The starting design was an 89-residue helical minibinder directed at an excisionase from Inoviridae sp.

Target sequence: MYSFHAYKLMADLLAVYGIDLPINPDRSTLHRWRASGRVPDDTFRLVYYYSRCVFQDYALDIDLRDVFDTCGFTTEGLC

Starting design: MSILKRAVRAFRKMRKEALEEFSKLSKEERKEVVKELKKEKKEFEKRMEKLIKEEKEKEDSSPETIKALKLLKIIGSATYEHLIEVAAQ

Computed backbone of the complex, before any changes:
């Protein structure tokens, strides 16, 4: 299980480029994720790999894993 | 984006040094550190918002610079949140 705060971090970073996440969970789902602090693994990985592709499209030389490490989020299972 | 990469490295170093220092603090000292970190986070965010506003108001404003400042603000704020969370343990 991955952190809701890491999920939100990706949403905030993509918003700088005006890009929405590839998923649109309803309000009750977001509430459950926020309350538990966790996002399902398959959902999180989808958002992660989408975000990585966006960063590549903008030729950013930042590795999202380095950003996660800096912010104290696990990178286990992410490539 | 070398400036942004250097800033991320600086935040990583800050995180490592702070975590080492936190492990040496008493519970009372940690409570004070949490207060200081919350203040520092707010000051950092205000400084970043000011820099973003100033860049937007320039005649020759750079969209790439604005985006870099916004990314830096987001990453830095999240770094402070992490440090506050660890210090509060």
């Amino acid at each position: 299980m991955y952190s809701f705060h890491a999920y939100k971090l990706m949403a905030d970073l993509l918003a700088v480029y005006g890009i929405d996440l590839p998923i649109n969970p309803d309000r009750s789902t977001l509430h459950r994720w926020r309350a538990s602090g966790r996002v399902p693994d398959d959902t999180f990985r989808l958002v992660y790999y989408y975000s990585r592709c966006v960063f590549q499209d903008y030729a950013l030389d930042i590795d999202l894993r380095d950003v996660f490490d800096t912010c104290g989020f696990t990178t286990e299972g992410l490539c | 984006m070398s400036i942004l990469k250097r800033a991320v490295r600086a935040f990583r170093k800050m995180r490592k040094e702070a975590l080492e220092e936190f492990s040496k603090l008493s519970k009372e000292e940690r409570k004070e550190v949490v207060k200081e970190l919350k203040k520092e986070k707010k000051e950092f965010e205000k400084r970043m918002e000011k820099l973003i506003k100033e860049e937007k108001e320039k005649e020759d404003s750079s969209p790439e610079t604005i985006k870099a400042l916004k990314l830096l603000k987001i990453i830095g704020s999240a770094t402070y949140e992490h440090l506050i969370e660890v210090a509060a343990q």

Its first and third helices formed the interface. From helix 1, L4 and K5 rested against the target's loop residues I62 and D61. Binder R12 made salt bridges with target D66 and D69, while binder R15 hydrogen-bonded to the D69 backbone and leaned on target T70. From helix 3, K67, K70, L71 and I74 covered the target helix bearing D12, L13, V16 and Y17. Further along, binder I75, A78, T79 and H82 met the target's V67, T70, C71 and G72.

All structures and binding changes described here were computed, and none was confirmed by measurement. Each design was made from, and compared with, the best one so far, called the incumbent.

## Design 1: K5E/L19K/I74S

Once K5E/L19K/I74S was introduced, the predicted interaction with the target weakened. Binder E5 brought a negative charge close to target D61, and the small, polar S74 only grazed the target's D12 and L13, where isoleucine had sat snugly. Position 19 had no steady contact before or after. Charge repulsion and lost packing were both plausible causes, but could not be separated.

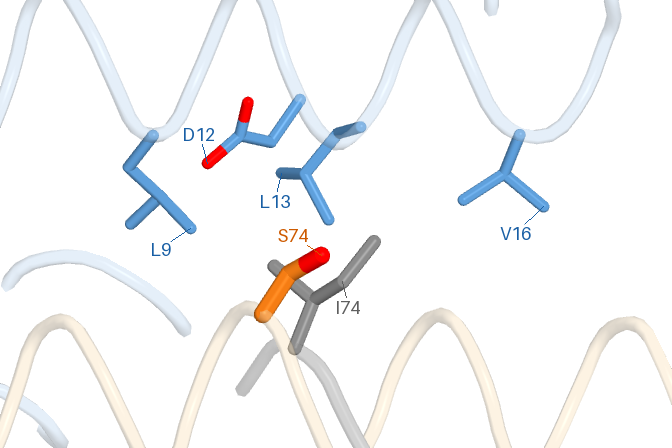
I74S beside target L9, D12, L13 and V16, with the old side chain gray, the new one orange and target residues blue. Each close-up shows one of several predicted models, with close polar atoms joined by dashes; the text follows the consensus of the predictions, so the two can differ.

## Design 2: F11N/R15E/K70R

Following F11N/R15E/K70R, the complex showed greatly impaired binding in the prediction. Binder N11 gained contact with target T70, and binder R70 stayed against target V16. Binder E15, however, lost arginine's hydrogen bond to the target's D69 backbone, and binder R12 lost its salt bridge to that residue. Reversing a charge beside an acidic patch was a natural suspect, though three replacements shared the result.

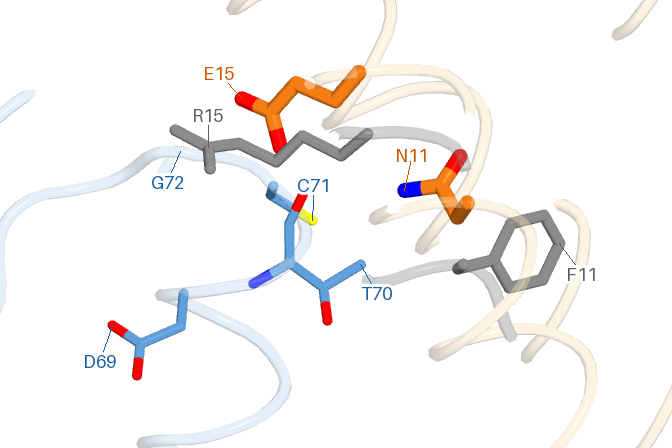
R15E and F11N with target D69, T70, C71 and G72.

## Design 3: I75Q

With I75Q adopted, the target was expected to be held more weakly. On helix 3, glutamine kept isoleucine's contact with target V67 and also reached C71, while binder L71 lost touch with target L13. A polar amide probably suited these nonpolar surroundings poorly: touching more residues need not repay the cost of shedding water.

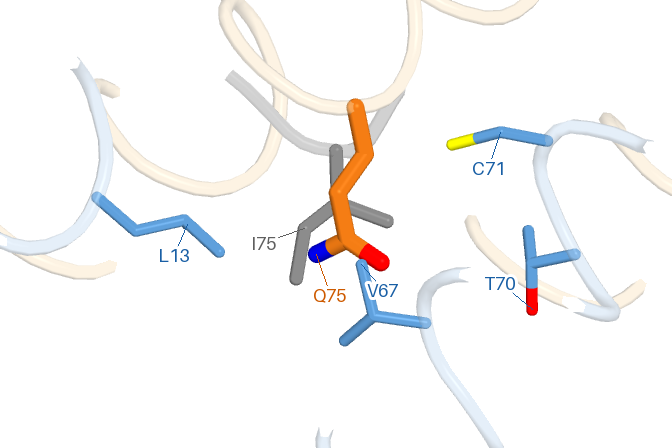
I75Q among target L13, V67, T70 and C71.

## Design 4: L4W

According to the prediction, L4W made the binder worse at holding the target. Leucine, near the start of helix 1, had rested on target I62, whereas tryptophan found no steady partner. The large, rigid ring apparently could not take leucine's place against this loop.

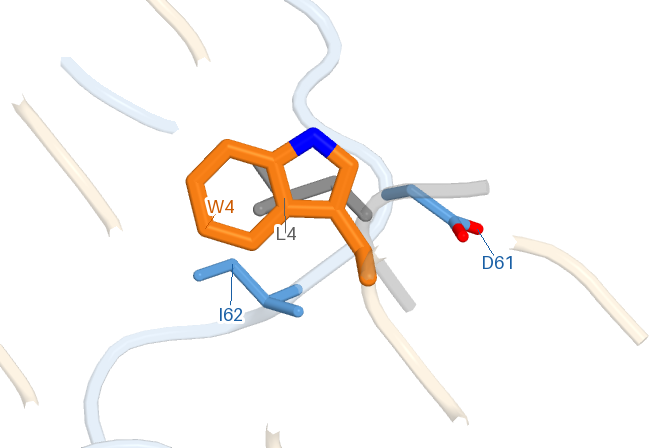
L4W near target D61 and I62.

## Design 5: K5Q

The likely effect of K5Q was to leave predicted binding about the same. Glutamine remained against target D61 and added a hydrogen bond to its backbone, which suggested that a positive charge was dispensable here. With no predicted gain, the incumbent kept K5.

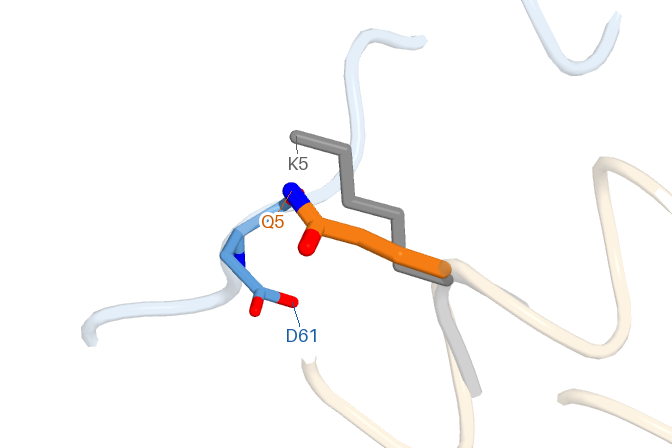
K5Q next to target D61.

## Design 6: M1Y

M1Y was predicted to be unfavorable for binding the target. Neither side chain at the binder's N-terminus made a steady target contact, and binder K5 even gained a salt bridge with target D61. The contacts did not explain the decline.

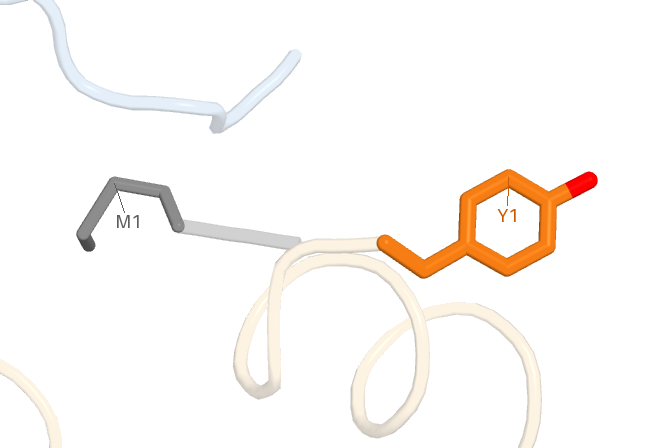
M1Y, with the old binder laid onto the new pose and no target residue close enough to draw.

## Design 7: R15Y

Once R15Y was introduced, the computed interaction weakened greatly. Tyrosine lay against target C71 and G72, giving up arginine's contact with T70 and its hydrogen bond to the D69 backbone. Binder H82 gained a hydrogen bond to the target's C71 backbone, but this did not compensate. Together with design 2, the result suggested that this site favored arginine's long reach and positively charged, hydrogen-donating tip.

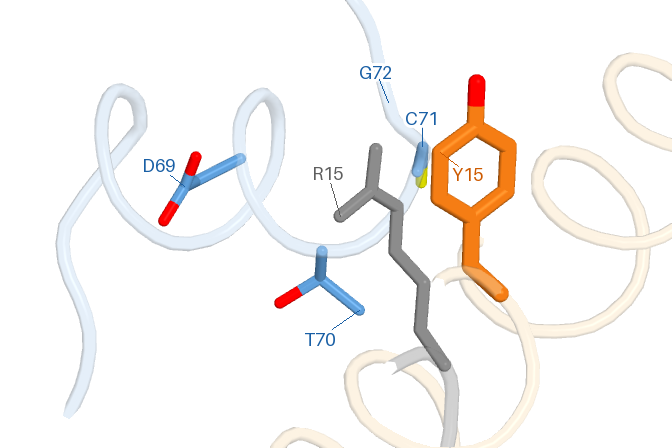
R15Y alongside target D69, T70, C71 and G72.

## Design 8: I74M

Following I74M, modelled binding was severely impaired. Methionine retained isoleucine's contacts with target D12 and L13 and extended to V16, so lost contacts could not account for the result. Perhaps the longer, unbranched chain fitted less well between the two helices, or paid more for being held still.

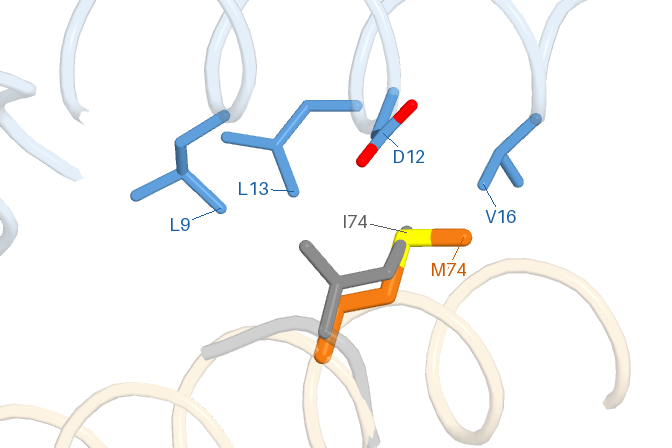
I74M facing target L9, D12, L13 and V16.

## Design 9: F11D

With F11D in place, a weaker hold on the target was predicted. Phenylalanine on helix 1 had only brushed target T70, and aspartate made no steady contact. Binder L4, L71 and A78 also lost contacts with target I62, L13 and C71, respectively. The new charge may have been unwelcome near an acidic surface, or removing the ring may have loosened the binder's own packing.

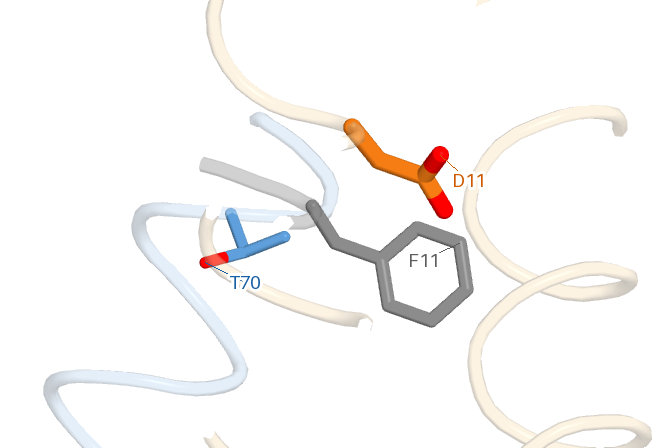
F11D near target T70.

## Design 10: I74L

According to the prediction, I74L left the binder about as good at holding the target. Leucine met target D12 and L13 just as isoleucine had. Set beside methionine, this suggested that a branched hydrocarbon of this size mattered more than the exact branch point. The incumbent retained I74.

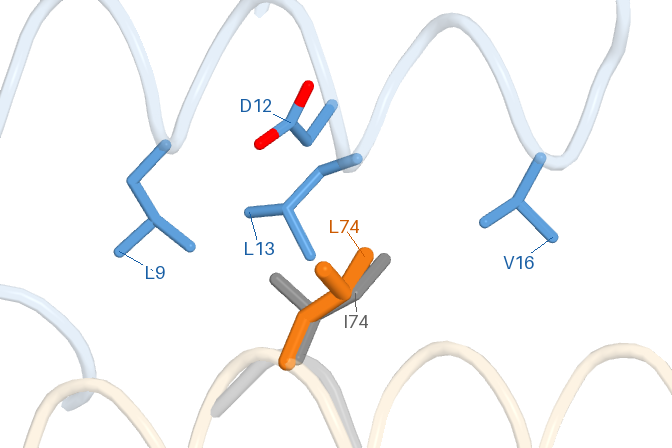
I74L with target L9, D12, L13 and V16.

## Design 11: I74T

The predicted effect of I74T was much weaker binding. Threonine still touched target L13 but no longer D12, and nearby binder L71 lost its own contact with L13. Threonine branches like isoleucine but is smaller and carries a hydroxyl, so branching alone seemed insufficient without nonpolar bulk.

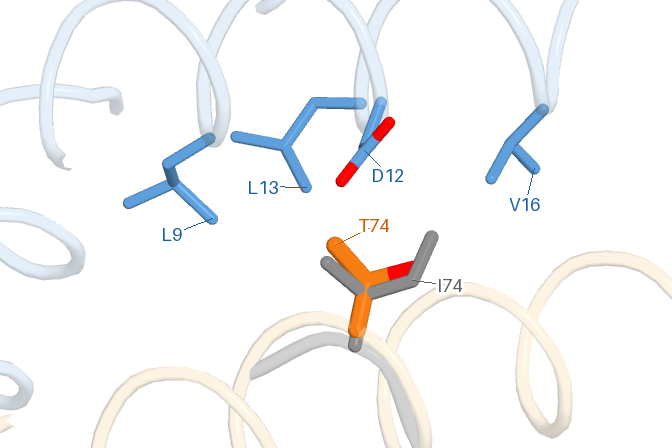
I74T opposite target L9, D12, L13 and V16.

## Design 12: K70P

K70P came out as favorable for predicted binding. Proline kept lysine's contact with target V16, and binder K67 gained a hydrogen bond to the V16 backbone. Proline often disrupts helices, but it can be accommodated near their beginnings, and this position lay early in helix 3. Its compact ring may have steadied that end while offering valine a nonpolar partner. This design became the incumbent.

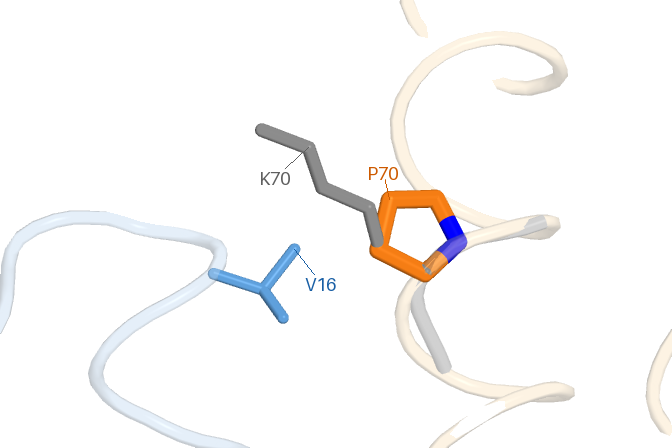
K70P against target V16.

## Design 13: L4F/L71M/I74P

Once L4F/L71M/I74P was introduced, the modelled interaction weakened sharply, and the binder took a different pose. Binder F4 lost the contact with target I62. Binder position 71 left target L13, V16, Y17 and L60 for D66, V67 and T70, while binder P74 merely skimmed target L60. A second proline, deeper in helix 3, could have distorted it, but no single replacement could be blamed.

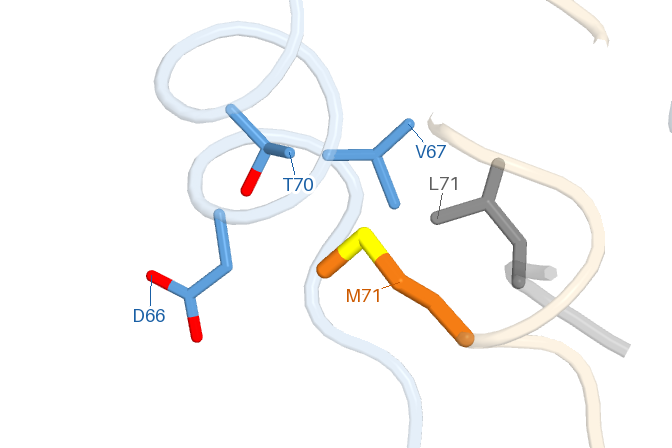
L71M with target D66, V67 and T70, the old binder laid onto the new pose.

## Design 14: I75M

Following I75M, the complex showed much poorer computed binding. The incumbent's isoleucine had spanned target L13 and V67; methionine kept V67 but exchanged L13 for T70. Binder K67 also lost its hydrogen bond to the target's V16 backbone. Methionine and glutamine are both longer and unbranched, so their results suggested that isoleucine's compact shape mattered as well as its nonpolar character.

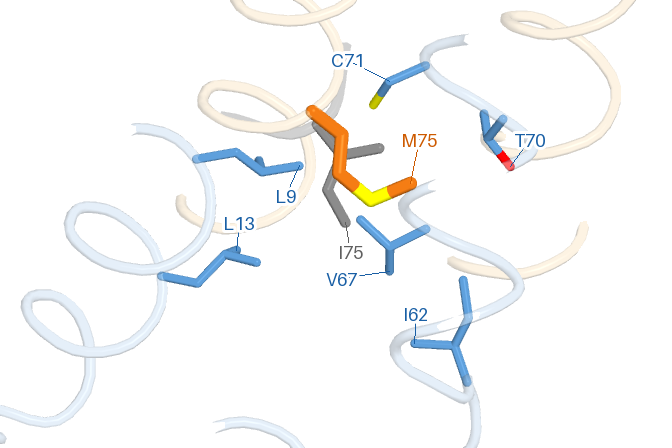
I75M amid target L9, L13, I62, V67, T70 and C71.

## Design 15: K67W/A78L/T79W

With K67W/A78L/T79W adopted, the target was expected to be held far more weakly. The original binder residues had met target V16 and Y17, C71, and T70, respectively. All three replacements added bulk to helix 3, and crowding was conceivable, but the binder could not be placed reliably enough to interpret any new contacts.

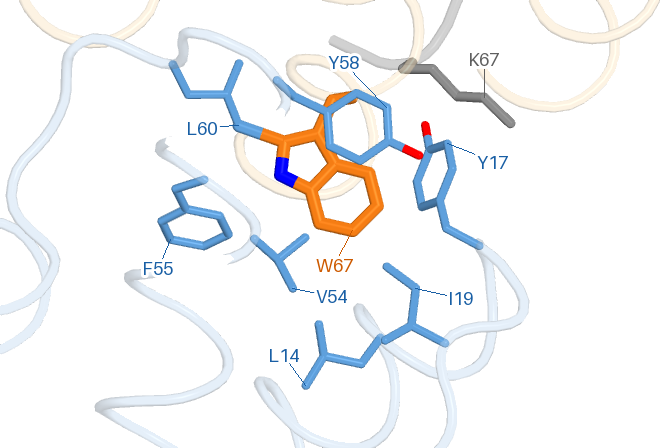
K67W with target L14, Y17, I19, V54, F55, Y58 and L60.

## Design 16: A78Y

According to the prediction, A78Y made the binder better at holding the target. Alanine had reached only target C71. Tyrosine lay against the target's L9, C71 and F73 and hydrogen-bonded to both D12 and the L9 backbone. It seemed to fill unused space, with a ring for the nonpolar residues and a hydroxyl for the polar groups beside them. The new incumbent carried both K70P and A78Y.

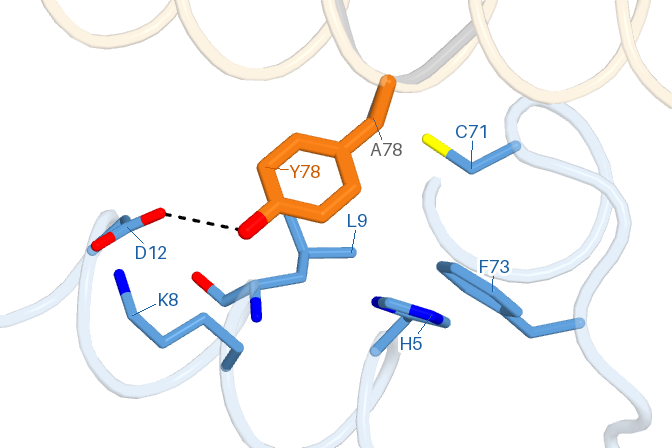
A78Y surrounded by target H5, K8, L9, D12, C71 and F73.

## Design 17: E49Q

The expected effect of E49Q was that binding became neither appreciably stronger nor weaker. This position on helix 2 had no steady target contact with either side chain, consistent with its charge mattering little. The replacement was not kept.

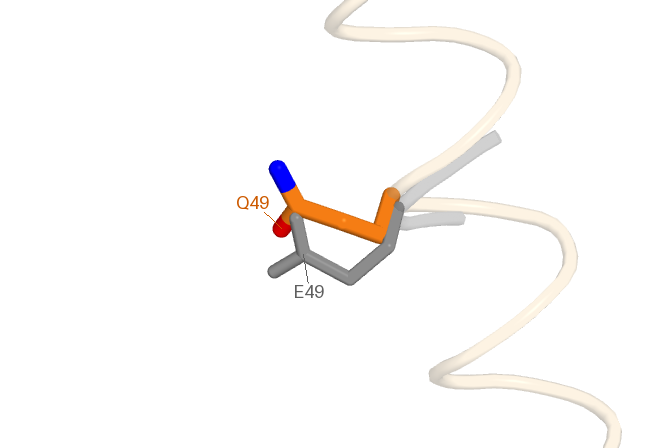
E49Q, with no target residue close enough to draw.

## Design 18: F11L/K16N/L71M

F11L/K16N/L71M was computed to favor binding to the target. Binder M71 preserved the contacts with target L13, V16 and Y17 and reached F55 in place of L60. Binder L11, like phenylalanine, only brushed target T70, and position 16 still had no steady contact. Elsewhere, binder R15 gained a salt bridge with target D69 and a hydrogen bond to the T70 backbone, and binder Y78 reached target H5.

Flexible methionine may have suited its nonpolar patch, but the credit belonged to the set, especially since L71M had also appeared in design 13. All three replacements were kept.

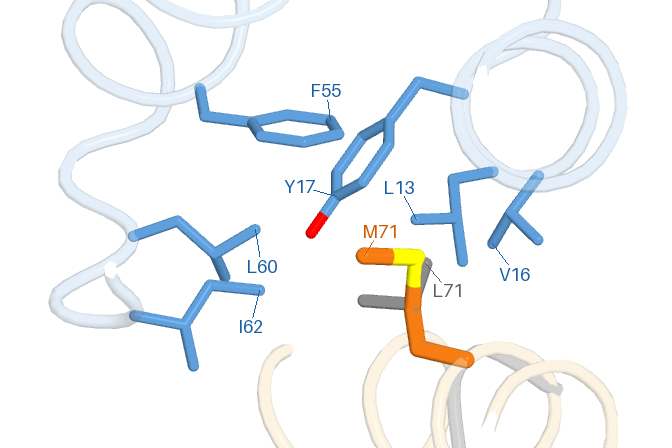
L71M among target L13, V16, Y17, F55, L60 and I62.

## The final design

Design 18 was the best overall, carrying F11L/K16N/K70P/L71M/A78Y. Its predicted binding was far better than that of the starting design, and its interface was modelled with confidence.

Final sequence: MSILKRAVRALRKMRNEALEEFSKLSKEERKEVVKELKKEKKEFEKRMEKLIKEEKEKEDSSPETIKALPMLKIIGSYTYEHLIEVAAQ

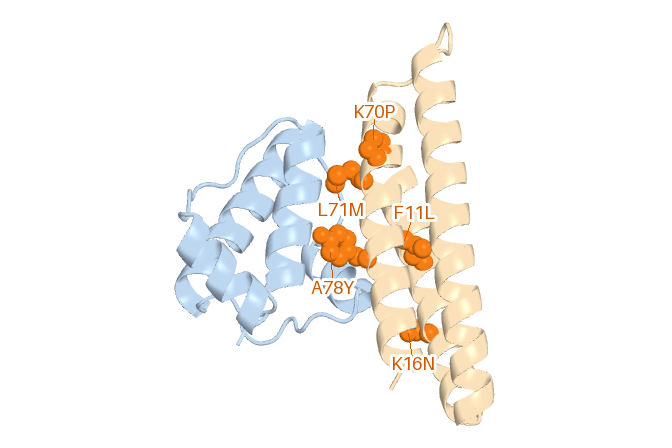
The whole final complex, with the target pale blue, the binder pale orange and the side chains that differ from the start as orange spheres.

## What the target wants

The predictions favored a closely fitted nonpolar face on binder helix 3. Position 74 needed isoleucine or leucine against target D12 and L13, and position 75 did best with isoleucine between target L13 and V67. Tyrosine at binder position 78 offered both packing against target L9, C71 and F73 and a hydrogen bond to D12. Around target V16 and Y17, the favored arrangement was binder K67, P70 and M71, although methionine was never tested alone.

On helix 1, the predictions favored arginine at position 15 beside target D69 and T70. Binder R12, never varied, supplied salt bridges to target D66 and D69. Leucine suited binder position 4 against target I62, and either lysine or glutamine served at position 5 beside target D61.

The changes to avoid, by these predictions, were methionine or polar side chains at binder positions 74 and 75, tryptophan at 4, tyrosine at 1 or 15, and aspartate at 11. Glutamate at 5 or 15, proline at 74 and several bulky additions to helix 3 also warranted caution, though these were seen only in combinations.